# Side-chain changes at the interface of an antibody Fv with a Bacteroidota acetyltransferase

The binder covered a patch near the N-terminus of a Bacteroidota acetyltransferase, formed by a helix and nearby loops. The helix presented a proline and two aromatic rings among acidic and polar side chains, while the loops were largely polar.

Target sequence: MEIRSPNNPDEWEAYFQLRFKVLREPWNQAAGSEHLPDDQNAIHVLAIENNQVLGVARMHESSPLQGQVRCVAVDHSQQGKGIGRLIMKYLEQKAKENLWQEIILEARENAVPFYKSLGYQIEKESYLLFGEIQHYTMKKVF

Starting antibody Fv: VH: QITLKESGPTLVKPTQTLTLTCTFSGFSLSTSGSWVSWIRQPPGKALEWLALIFYSGFEFNNPSLKSRLTVTKDTSKNQVVLTMTNMDPVDTATYYCARTVKGEKHYYWGQGTLVTVSS VL: DIQMTQSPSSLSTSVGDRVTITCRASQGNNKSLAWYQQKPGKAPKLLIYETKKLQSGVASRFSGSGSGTDFTFTISSLQPEDVATYFCQQYNSMPLTFGQGTKLEIK

Backbone model:
């Protein structure tokens, strides 16, 4: 299994398809909603094995020396295999390479225990996505 | 039937900006999982990949030319536009656009347009 | 960047002959390698993808093989309509790169 940025058009296609399948399609969002305006300038990561993309995420600099992780998605059939942890470790290393001092993210309520296990702490209650999904701002300081 | 056609100037002076348009028929750029590449071929030389753009507008440029290239799309017109700044005689080439169809490993190529860069 | 080195640069042979063209990648390549045919004044035509898969509508006399860094394109029995330039392309990693081409002629 490799953890890295997408490197060719087929991998980028699979990257965005997994983002859609996990984060948009279950909430009846339209095709194309998986693309964010600032994707062009973000750090992207995928987990890939046997040419199959199993997990994806992105990170961008949200303010000076602060990274923000967004769009963490792991294929449902591959959950429980530590893929999310490997993706987050990769992004934390990239943040350190950029000399960023901290990472923030907006965690869905059911993902809070996962991010706590990685050393993230709740900063505040955040927003209700699509009117249904409670989010929490979480942070890890290096 | 899927077709692509390159259009734009055939003669450009050094330092000018080249703008080429790729117009498609037989498919829509709004279709998820498709992308378009720009590729050039100097006379008698190898093909060189310039850039690609996804239906969403997400683009990749060849690093050797990255500062000179912009690719944009107009989904309503079924067009992709290549802009290349600071043209030089070494940029004289036939310019192609090409598309990959999702689920099929077909590359559909335009006929190409020769762009000559000279005084 | 993966550089593609193709040989020979030109080849002159007879109708019915077996033609072999090779392509070498500077770094290991998965199976993401294609072969194209280009006739004068025309756009390239895809013949082979994923190293050995024949594109729909392409004659069975064309084939591809290889792995790692070394790849081979074969025409089992050259036909008059096969006069063209042939080249490989890797699409395993960006930037996508092409071989310099092999000009094929008939004696």
């Amino acid at each position: 299994m490799e953890i890295r940025s997408p490197n060719n058009p087929d991998e980028w296609e699979a990257y965005f398809q997994l983002r859609f399948k996990v984060l948009r399609e279950p909430w009846n969002q339209a095709a194309g909603s998986e693309h964010l305006p600032d994707d062009q300038n973000a750090i992207h990561v995928l987990a890939i094995e046997n040419n199959q993309v199993l997990g994806v995420a992105r990170m961008h600099e949200s303010s000076p020396l602060q990274g923000q992780v967004r769009c963490v998605a792991v294929d449902h059939s591959q959950q429980g295999k530590g893929i999310g942890r490997l993706i987050m470790k990769y992004l934390e290393q990239k943040a350190k390479e950029n000399l960023w001092q901290e990472i923030i993210l907006e965690a869905r309520e059911n993902a809070v225990p996962f991010y706590k296990s990685l050393g993230y702490q709740i900063e505040k209650e955040s927003y209700l996505l699509f009117g249904e999904i409670q989010h929490y701002t979480m942070k890890k300081v290096f | 039937q899927i077709t692509l056609k390159e259009s734009g100037p055939t003669l450009v002076k050094p330092t000018q900006t080249l703008t080429l348009t790729c117009t498609f028929s037989g498919f829509s750029l709004s279709t998820s999982g498709s992308w378009v590449s720009w590729i050039r071929q100097p006379p008698g030389k190898a093909l060189e990949w310039l850039a690609l753009i996804f239906y969403s507008g997400f683009e990749f440029n060849n690093p050797s030319l990255k500062s000179r290239l912009t690719v944009t799309k107009d989904t309503s017109k079924n067009q992709v536009v290549l802009t290349m700044t600071n043209m030089d005689p070494v940029d004289t080439a036939t310019y192609y656009c090409a598309r990959t169809v999702k689920g099929e490993k077909h590359y559909y190529w335009g006929q190409g347009t020769l762009v000559t860069v000279s005084s | 960047d993966i550089q593609m080195t193709q040989s020979p640069s030109s080849l002159s042979t007879s109708v019915g002959d077996r033609v072999t063209i090779t392509c070498r990648a500077s770094q290991g390549n998965n199976k993401s390698l294609a072969w194209y045919q280009q006739k004068p004044g025309k756009a390239p035509k895809l013949l082979i993808y994923e190293t050995k898969k024949l594109q729909s509508g392409v004659a069975s006399r064309f084939s591809g093989s290889g792995s790692g860094t070394d790849f081979t394109f074969t025409i089992s029995s050259l036909q008059p309509e096969d006069v063209a330039t042939y080249f490989c392309q890797q699409y395993n990693s960006m930037p996508l790169t092409f071989g310099q081409g092999t000009k094929l002629e008939i004696k």

Nothing was measured in a laboratory: structures and outcomes alike were computational predictions. Numbering ran sequentially along each chain rather than by an antibody scheme, with binder residues marked heavy or light.

In the starting model, heavy W35, L52 and F54 and light M94 surrounded target P9. Heavy F58 lay against target W12, F16, D39 and Q40. Heavy S32, Y55 and S56 formed hydrogen bonds with target Q17, E34 and H35, respectively, and heavy K105 made a salt bridge with target D10. Each trial was built on and compared with the best design so far, called the working design.

(1) There was reason to expect that heavy F54N with heavy G57D made binding much weaker. The phenylalanine had rested on target P9 and W12, whereas the glycine had no steady partner. The variant could not be placed reliably on the target. Loss of the ring, or a less flexible and more acidic CDR-H2, might have been responsible, and neither change was kept.

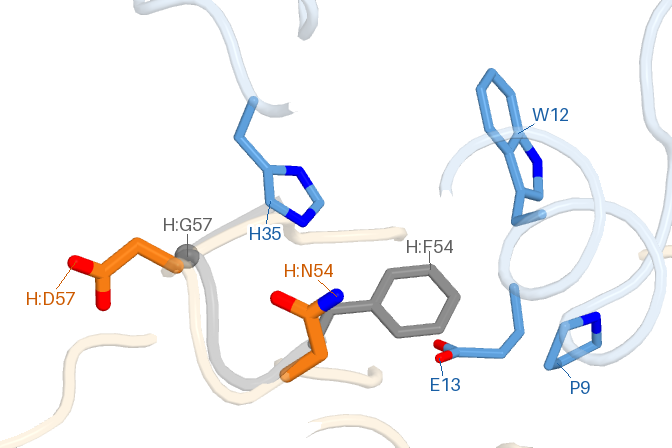
Heavy F54N and G57D near target P9, W12, E13 and H35, with old side chains gray, new ones orange and target residues blue. Only one of the repeated predictions is pictured each time, with dashes for its possible hydrogen bonds; a bond that most other predictions lack is treated as absent in the text.

(2) Introducing heavy L52P gave a steep decline in predicted binding. The leucine had touched target P9, and no dependable bound arrangement emerged with proline. Because proline restricts the backbone and lacks an amide hydrogen, it may have distorted CDR-H2 as well as removing a contact. Leucine stayed.

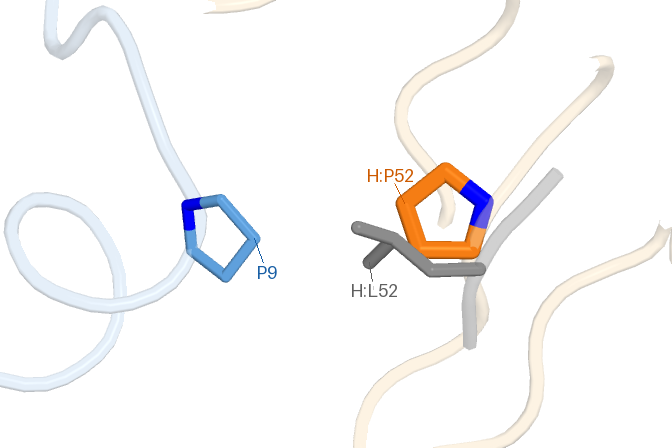
Heavy L52P beside target P9.

(3) Heavy F58T and light M94T were examined together, and modelled binding was greatly diminished. Heavy F58 had spanned target W12, F16, D39 and Q40, while light M94 had lain along target N7, N8 and P9, bonding to N7 backbone to backbone. Short threonines presumably covered less surface, but the complex was too uncertain to show this. The pair was discarded.

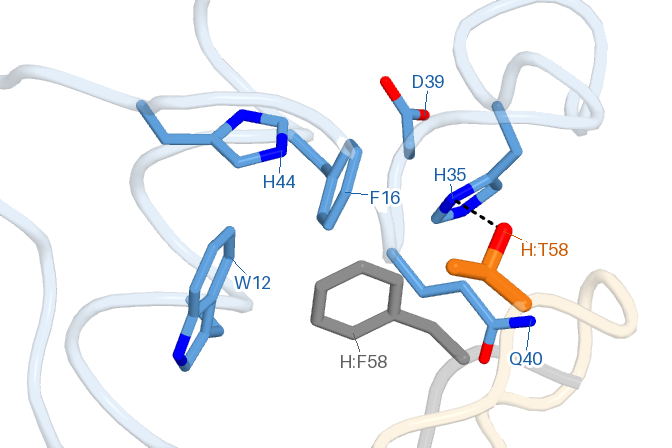
Heavy F58T with target W12, F16, H35, D39, Q40 and H44.

(4) Heavy G57N combined with heavy F58I was expected to make binding far weaker. Again, no trustworthy placement was found. Isoleucine remained hydrophobic but lacked the flat face that had met target W12 and F16, and asparagine may have constrained the loop where glycine had not. The two effects could not be separated, and the starting design stood.

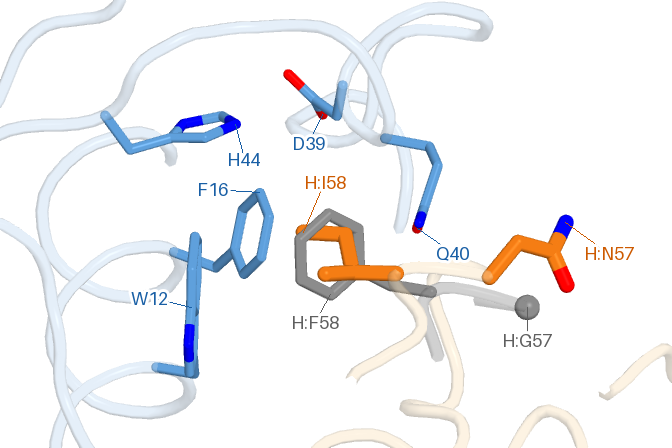
Heavy G57N and F58I near target W12, F16, D39, Q40 and H44.

(5) Introducing heavy S56N brought a large improvement in predicted binding. Serine had touched target H35 and formed a hydrogen bond with it. Asparagine kept the packing, extended it to target G32 and bonded to target E34 instead, suggesting that the longer amide reached this loop more effectively. Heavy F54 also gained contact with target F16, and heavy F58 with target H35. This variant became the working design.

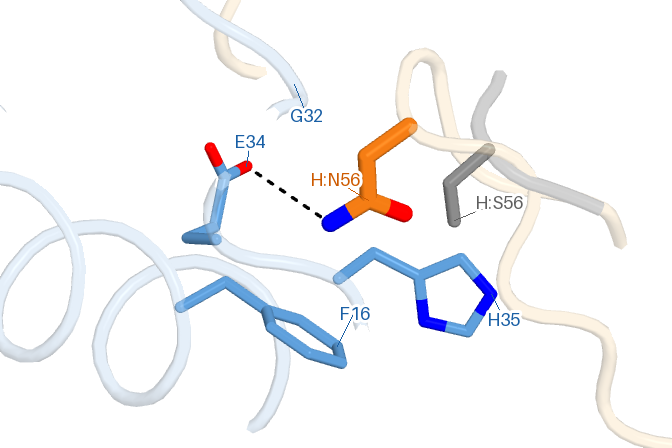
Heavy S56N among target F16, G32, E34 and H35.

(6) When heavy F54Y was examined, computed binding was sharply diminished. In the working design, phenylalanine contacted target P9, W12, E13 and F16, but tyrosine retained only F16. Heavy Y55 lost its bond to target Q17, heavy N56 lost target G32 and E34, and both bonded to target H35. The added hydroxyl probably fitted poorly and displaced the loop. The change was rejected.

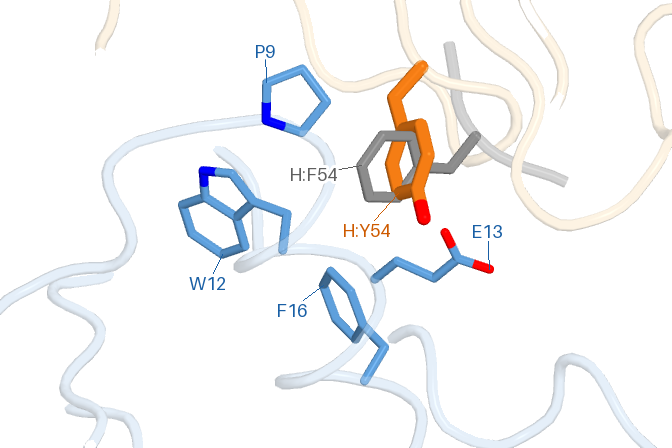
Heavy F54Y with target P9, W12, E13 and F16.

(7) There were grounds to expect that heavy F54I with heavy K102H made binding weaker. Isoleucine, like tyrosine, kept only target F16, while histidine gave up target E13 and formed a hydrogen bond with target D10. New contacts elsewhere, including a bond from heavy S32 to target E13, did not compensate. Lost packing on target P9 and W12 was a plausible cause, although neither change was isolated. Both were dropped.

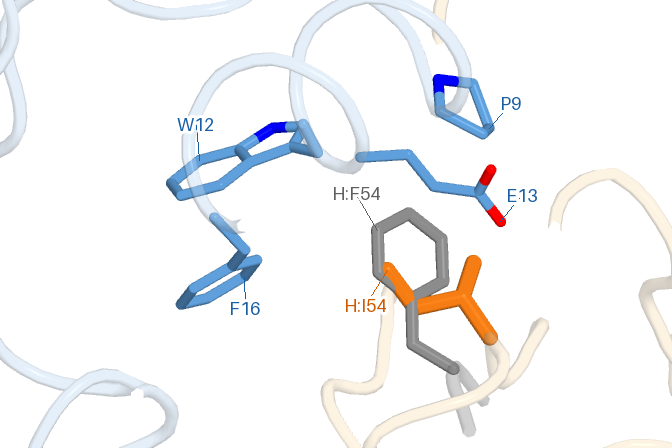
Heavy F54I with target P9, W12, E13 and F16.

(8) Introducing light S93N produced no appreciable shift in predicted binding. Serine had only grazed target N7 and N8, whereas asparagine settled against N7. Meanwhile heavy F54 lost contact with target F16. Extra packing at this edge apparently offered no net benefit, and serine was retained.

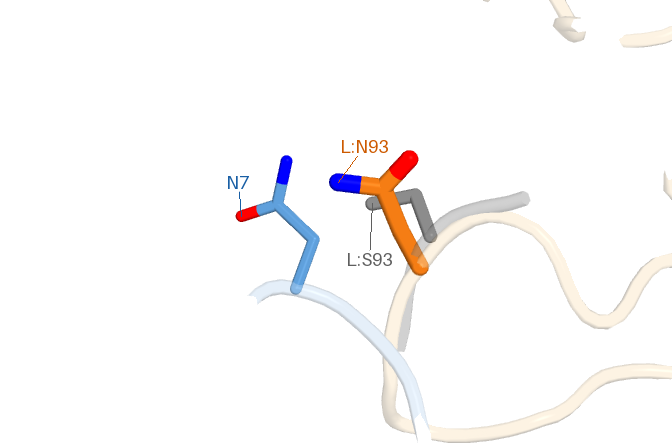
Light S93N beside target N7.

(9) Heavy Y55F and heavy G57S were examined jointly, and expected binding was much reduced. Without the tyrosine hydroxyl, the hydrogen bonds to target Q17 and E34 disappeared, and the ring lay against target H35. The new serine scarcely reached target Q40. Heavy N56 also lost target G32 and E34, which suggested an interdependent polar network, though either change could have disturbed it. Neither was carried forward.

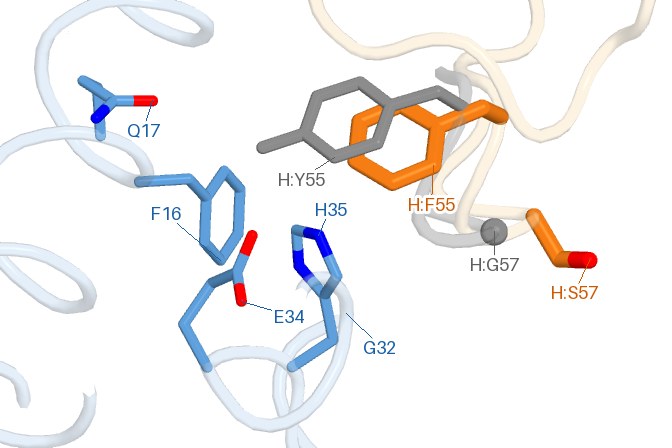
Heavy Y55F and G57S near target F16, Q17, G32, E34 and H35.

(10) Heavy W35M was expected to make binding weaker. Tryptophan had covered target P9 and D10, but methionine reached only P9, although light M94 gained contact with target W12. A narrow, flexible chain seemed a poor substitute for the broad indole at the start of the helix, and tryptophan remained.

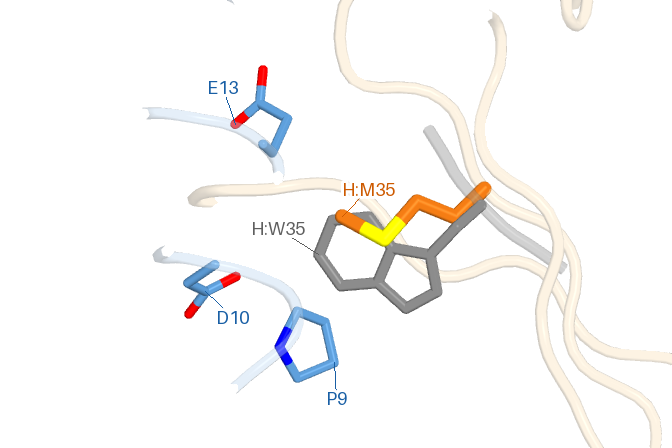
Heavy W35M with target P9, D10 and E13.

(11) Introducing heavy K102S left modelled binding about where it was. Lysine had lain against target D10 and E13, both of which serine hardly touched. Despite the complementary charges, this lysine had formed no salt bridge, which may explain why it was dispensable. The working design was unchanged.

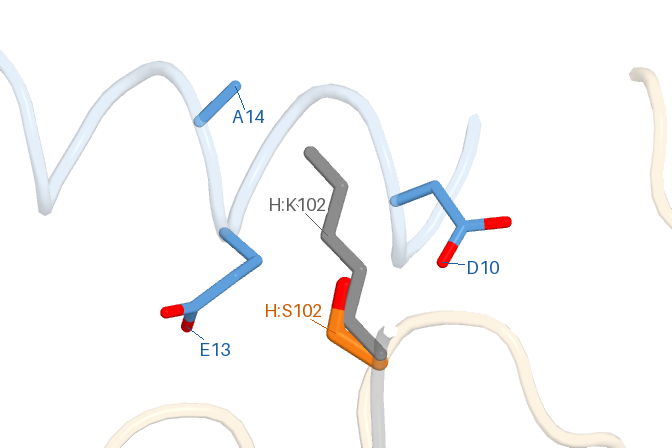
Heavy K102S near target D10, E13 and A14.

(12) Light S93T was examined, and predicted binding was essentially unaffected. Threonine, like serine, merely brushed target N7 and N8. Elsewhere, light M94 gained target W12 and heavy F54 lost target F16. Together with the asparagine result, this suggested a peripheral position tolerant of small polar residues. The change was not adopted.

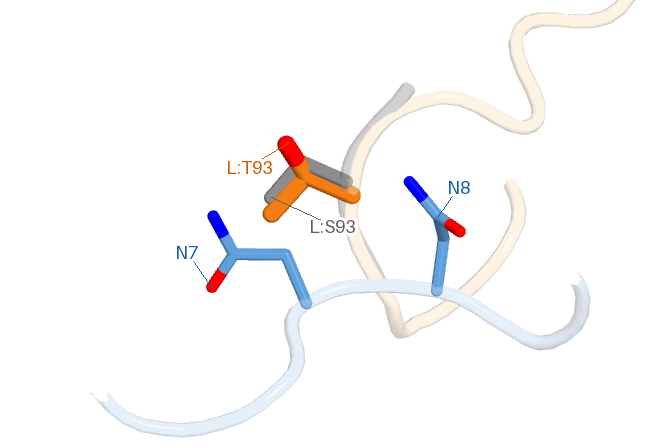
Light S93T beside target N7 and N8.

(13) There was reason to expect that heavy G33D weakened binding. Glycine had been in marginal contact with target E13 and Q17. Aspartate remained just within reach of E13, and heavy Y55 lost its hydrogen bond to target Q17. Repulsion between carboxylates or simple crowding could account for the result. Glycine was kept.

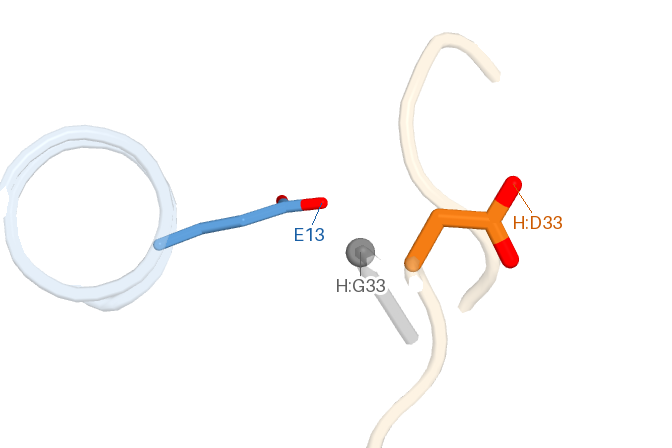
Heavy G33D beside target E13.

(14) Introducing heavy E59Q yielded no clear shift in computed binding. A faint contact with target Q40 became a backbone hydrogen bond, while heavy F54 lost target F16. Glutamate had made the same bond in the starting model, so the side chain probably mattered little, and it was left as glutamate.

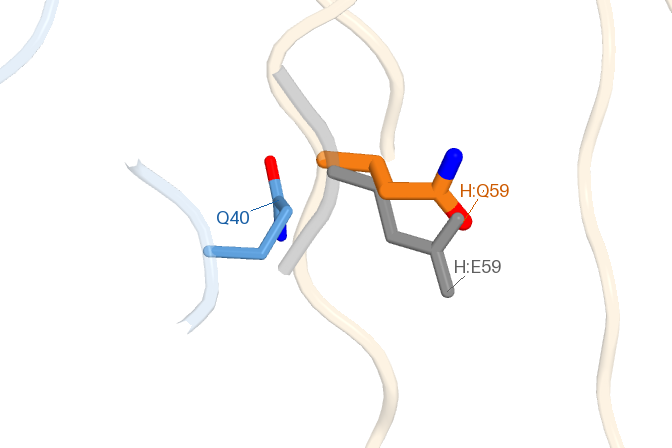
Heavy E59Q beside target Q40.

(15) Heavy F58T was examined alone, and predicted binding was diminished. The ring had bridged target W12, F16, H35, D39 and Q40, whereas threonine only touched F16 and bonded to H35. That hydrogen bond apparently could not replace the broad packing, and phenylalanine stayed. The decline was milder than in trial 3, but that variant had also carried light M94T and lacked heavy N56.

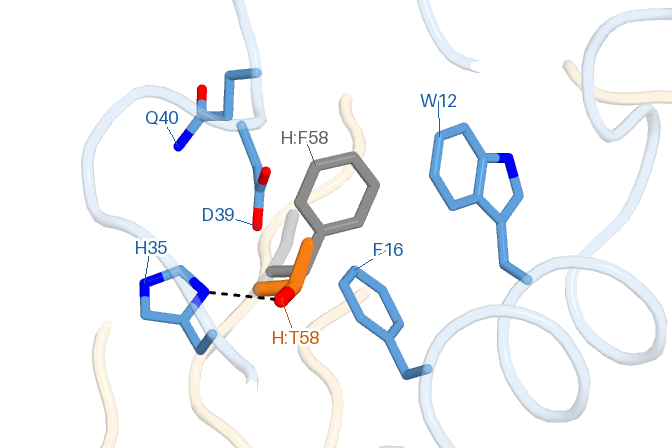
Heavy F58T among target W12, F16, H35, D39 and Q40.

(16) Heavy F60N together with light Y91S was expected to make binding stronger. Heavy position 60 only skimmed target W12 before and after, and light position 91 went from glancing contacts with target N8 and D10 to similar ones with N8 and P9. Light M94 gained target W12 and heavy F54 lost target F16, but that exchange had brought no benefit in trial 12. The contacts therefore did not explain the gain, nor could it be assigned to either change. Both were kept.

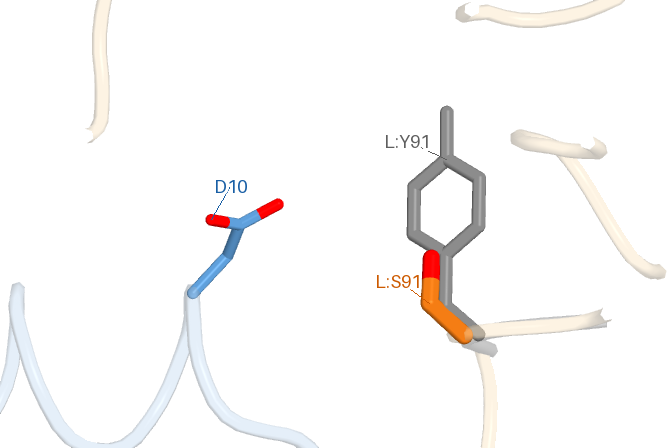
Light Y91S near target D10.

The best design overall carried heavy S56N, heavy F60N and light Y91S. It was predicted to bind far better than the starting design, with a confidently modelled interface.

Final sequence: VH: QITLKESGPTLVKPTQTLTLTCTFSGFSLSTSGSWVSWIRQPPGKALEWLALIFYNGFENNNPSLKSRLTVTKDTSKNQVVLTMTNMDPVDTATYYCARTVKGEKHYYWGQGTLVTVSS VL: DIQMTQSPSSLSTSVGDRVTITCRASQGNNKSLAWYQQKPGKAPKLLIYETKKLQSGVASRFSGSGSGTDFTFTISSLQPEDVATYFCQQSNSMPLTFGQGTKLEIK

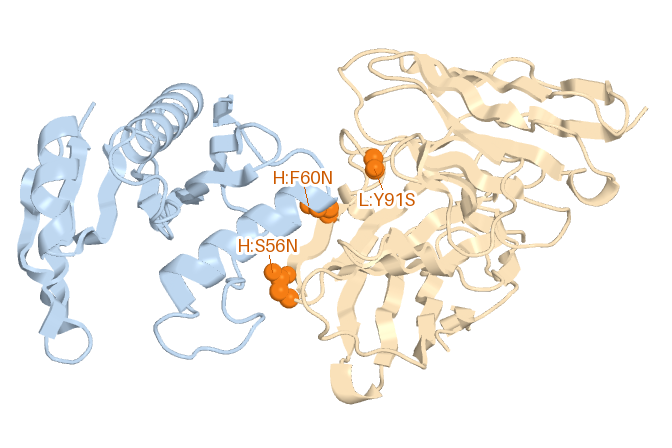
The whole final complex, with the target pale blue, the binder pale orange and side chains that differ from the start as orange spheres.

Taken together, the predictions favored aromatic packing on the target helix and neutral hydrogen-bonding groups toward the neighboring loop. Tryptophan was preferred at heavy 35 over target P9, phenylalanine at heavy 54 against target P9 and W12, and phenylalanine at heavy 58 between helix and loop. Asparagine at heavy 56, bonding to target E34, gave the only gain traced to a single change. Tyrosine at heavy 55 and methionine at light 94 appeared worth preserving, although each was replaced only within a pair, and the salt bridge from heavy K105 to target D10 persisted untested.

At the margins, the predictions favored the smaller polar pair of heavy N60 and light S91, and were indifferent to the single changes tried at heavy 59, heavy 102 and light 93. They argued against proline at heavy 52, an added hydroxyl at heavy 54, aspartate at heavy 33 and loss of the central aromatic rings. Glycine remained the cautious choice at heavy 57, since every variant replacing it fared far worse, though always alongside another change.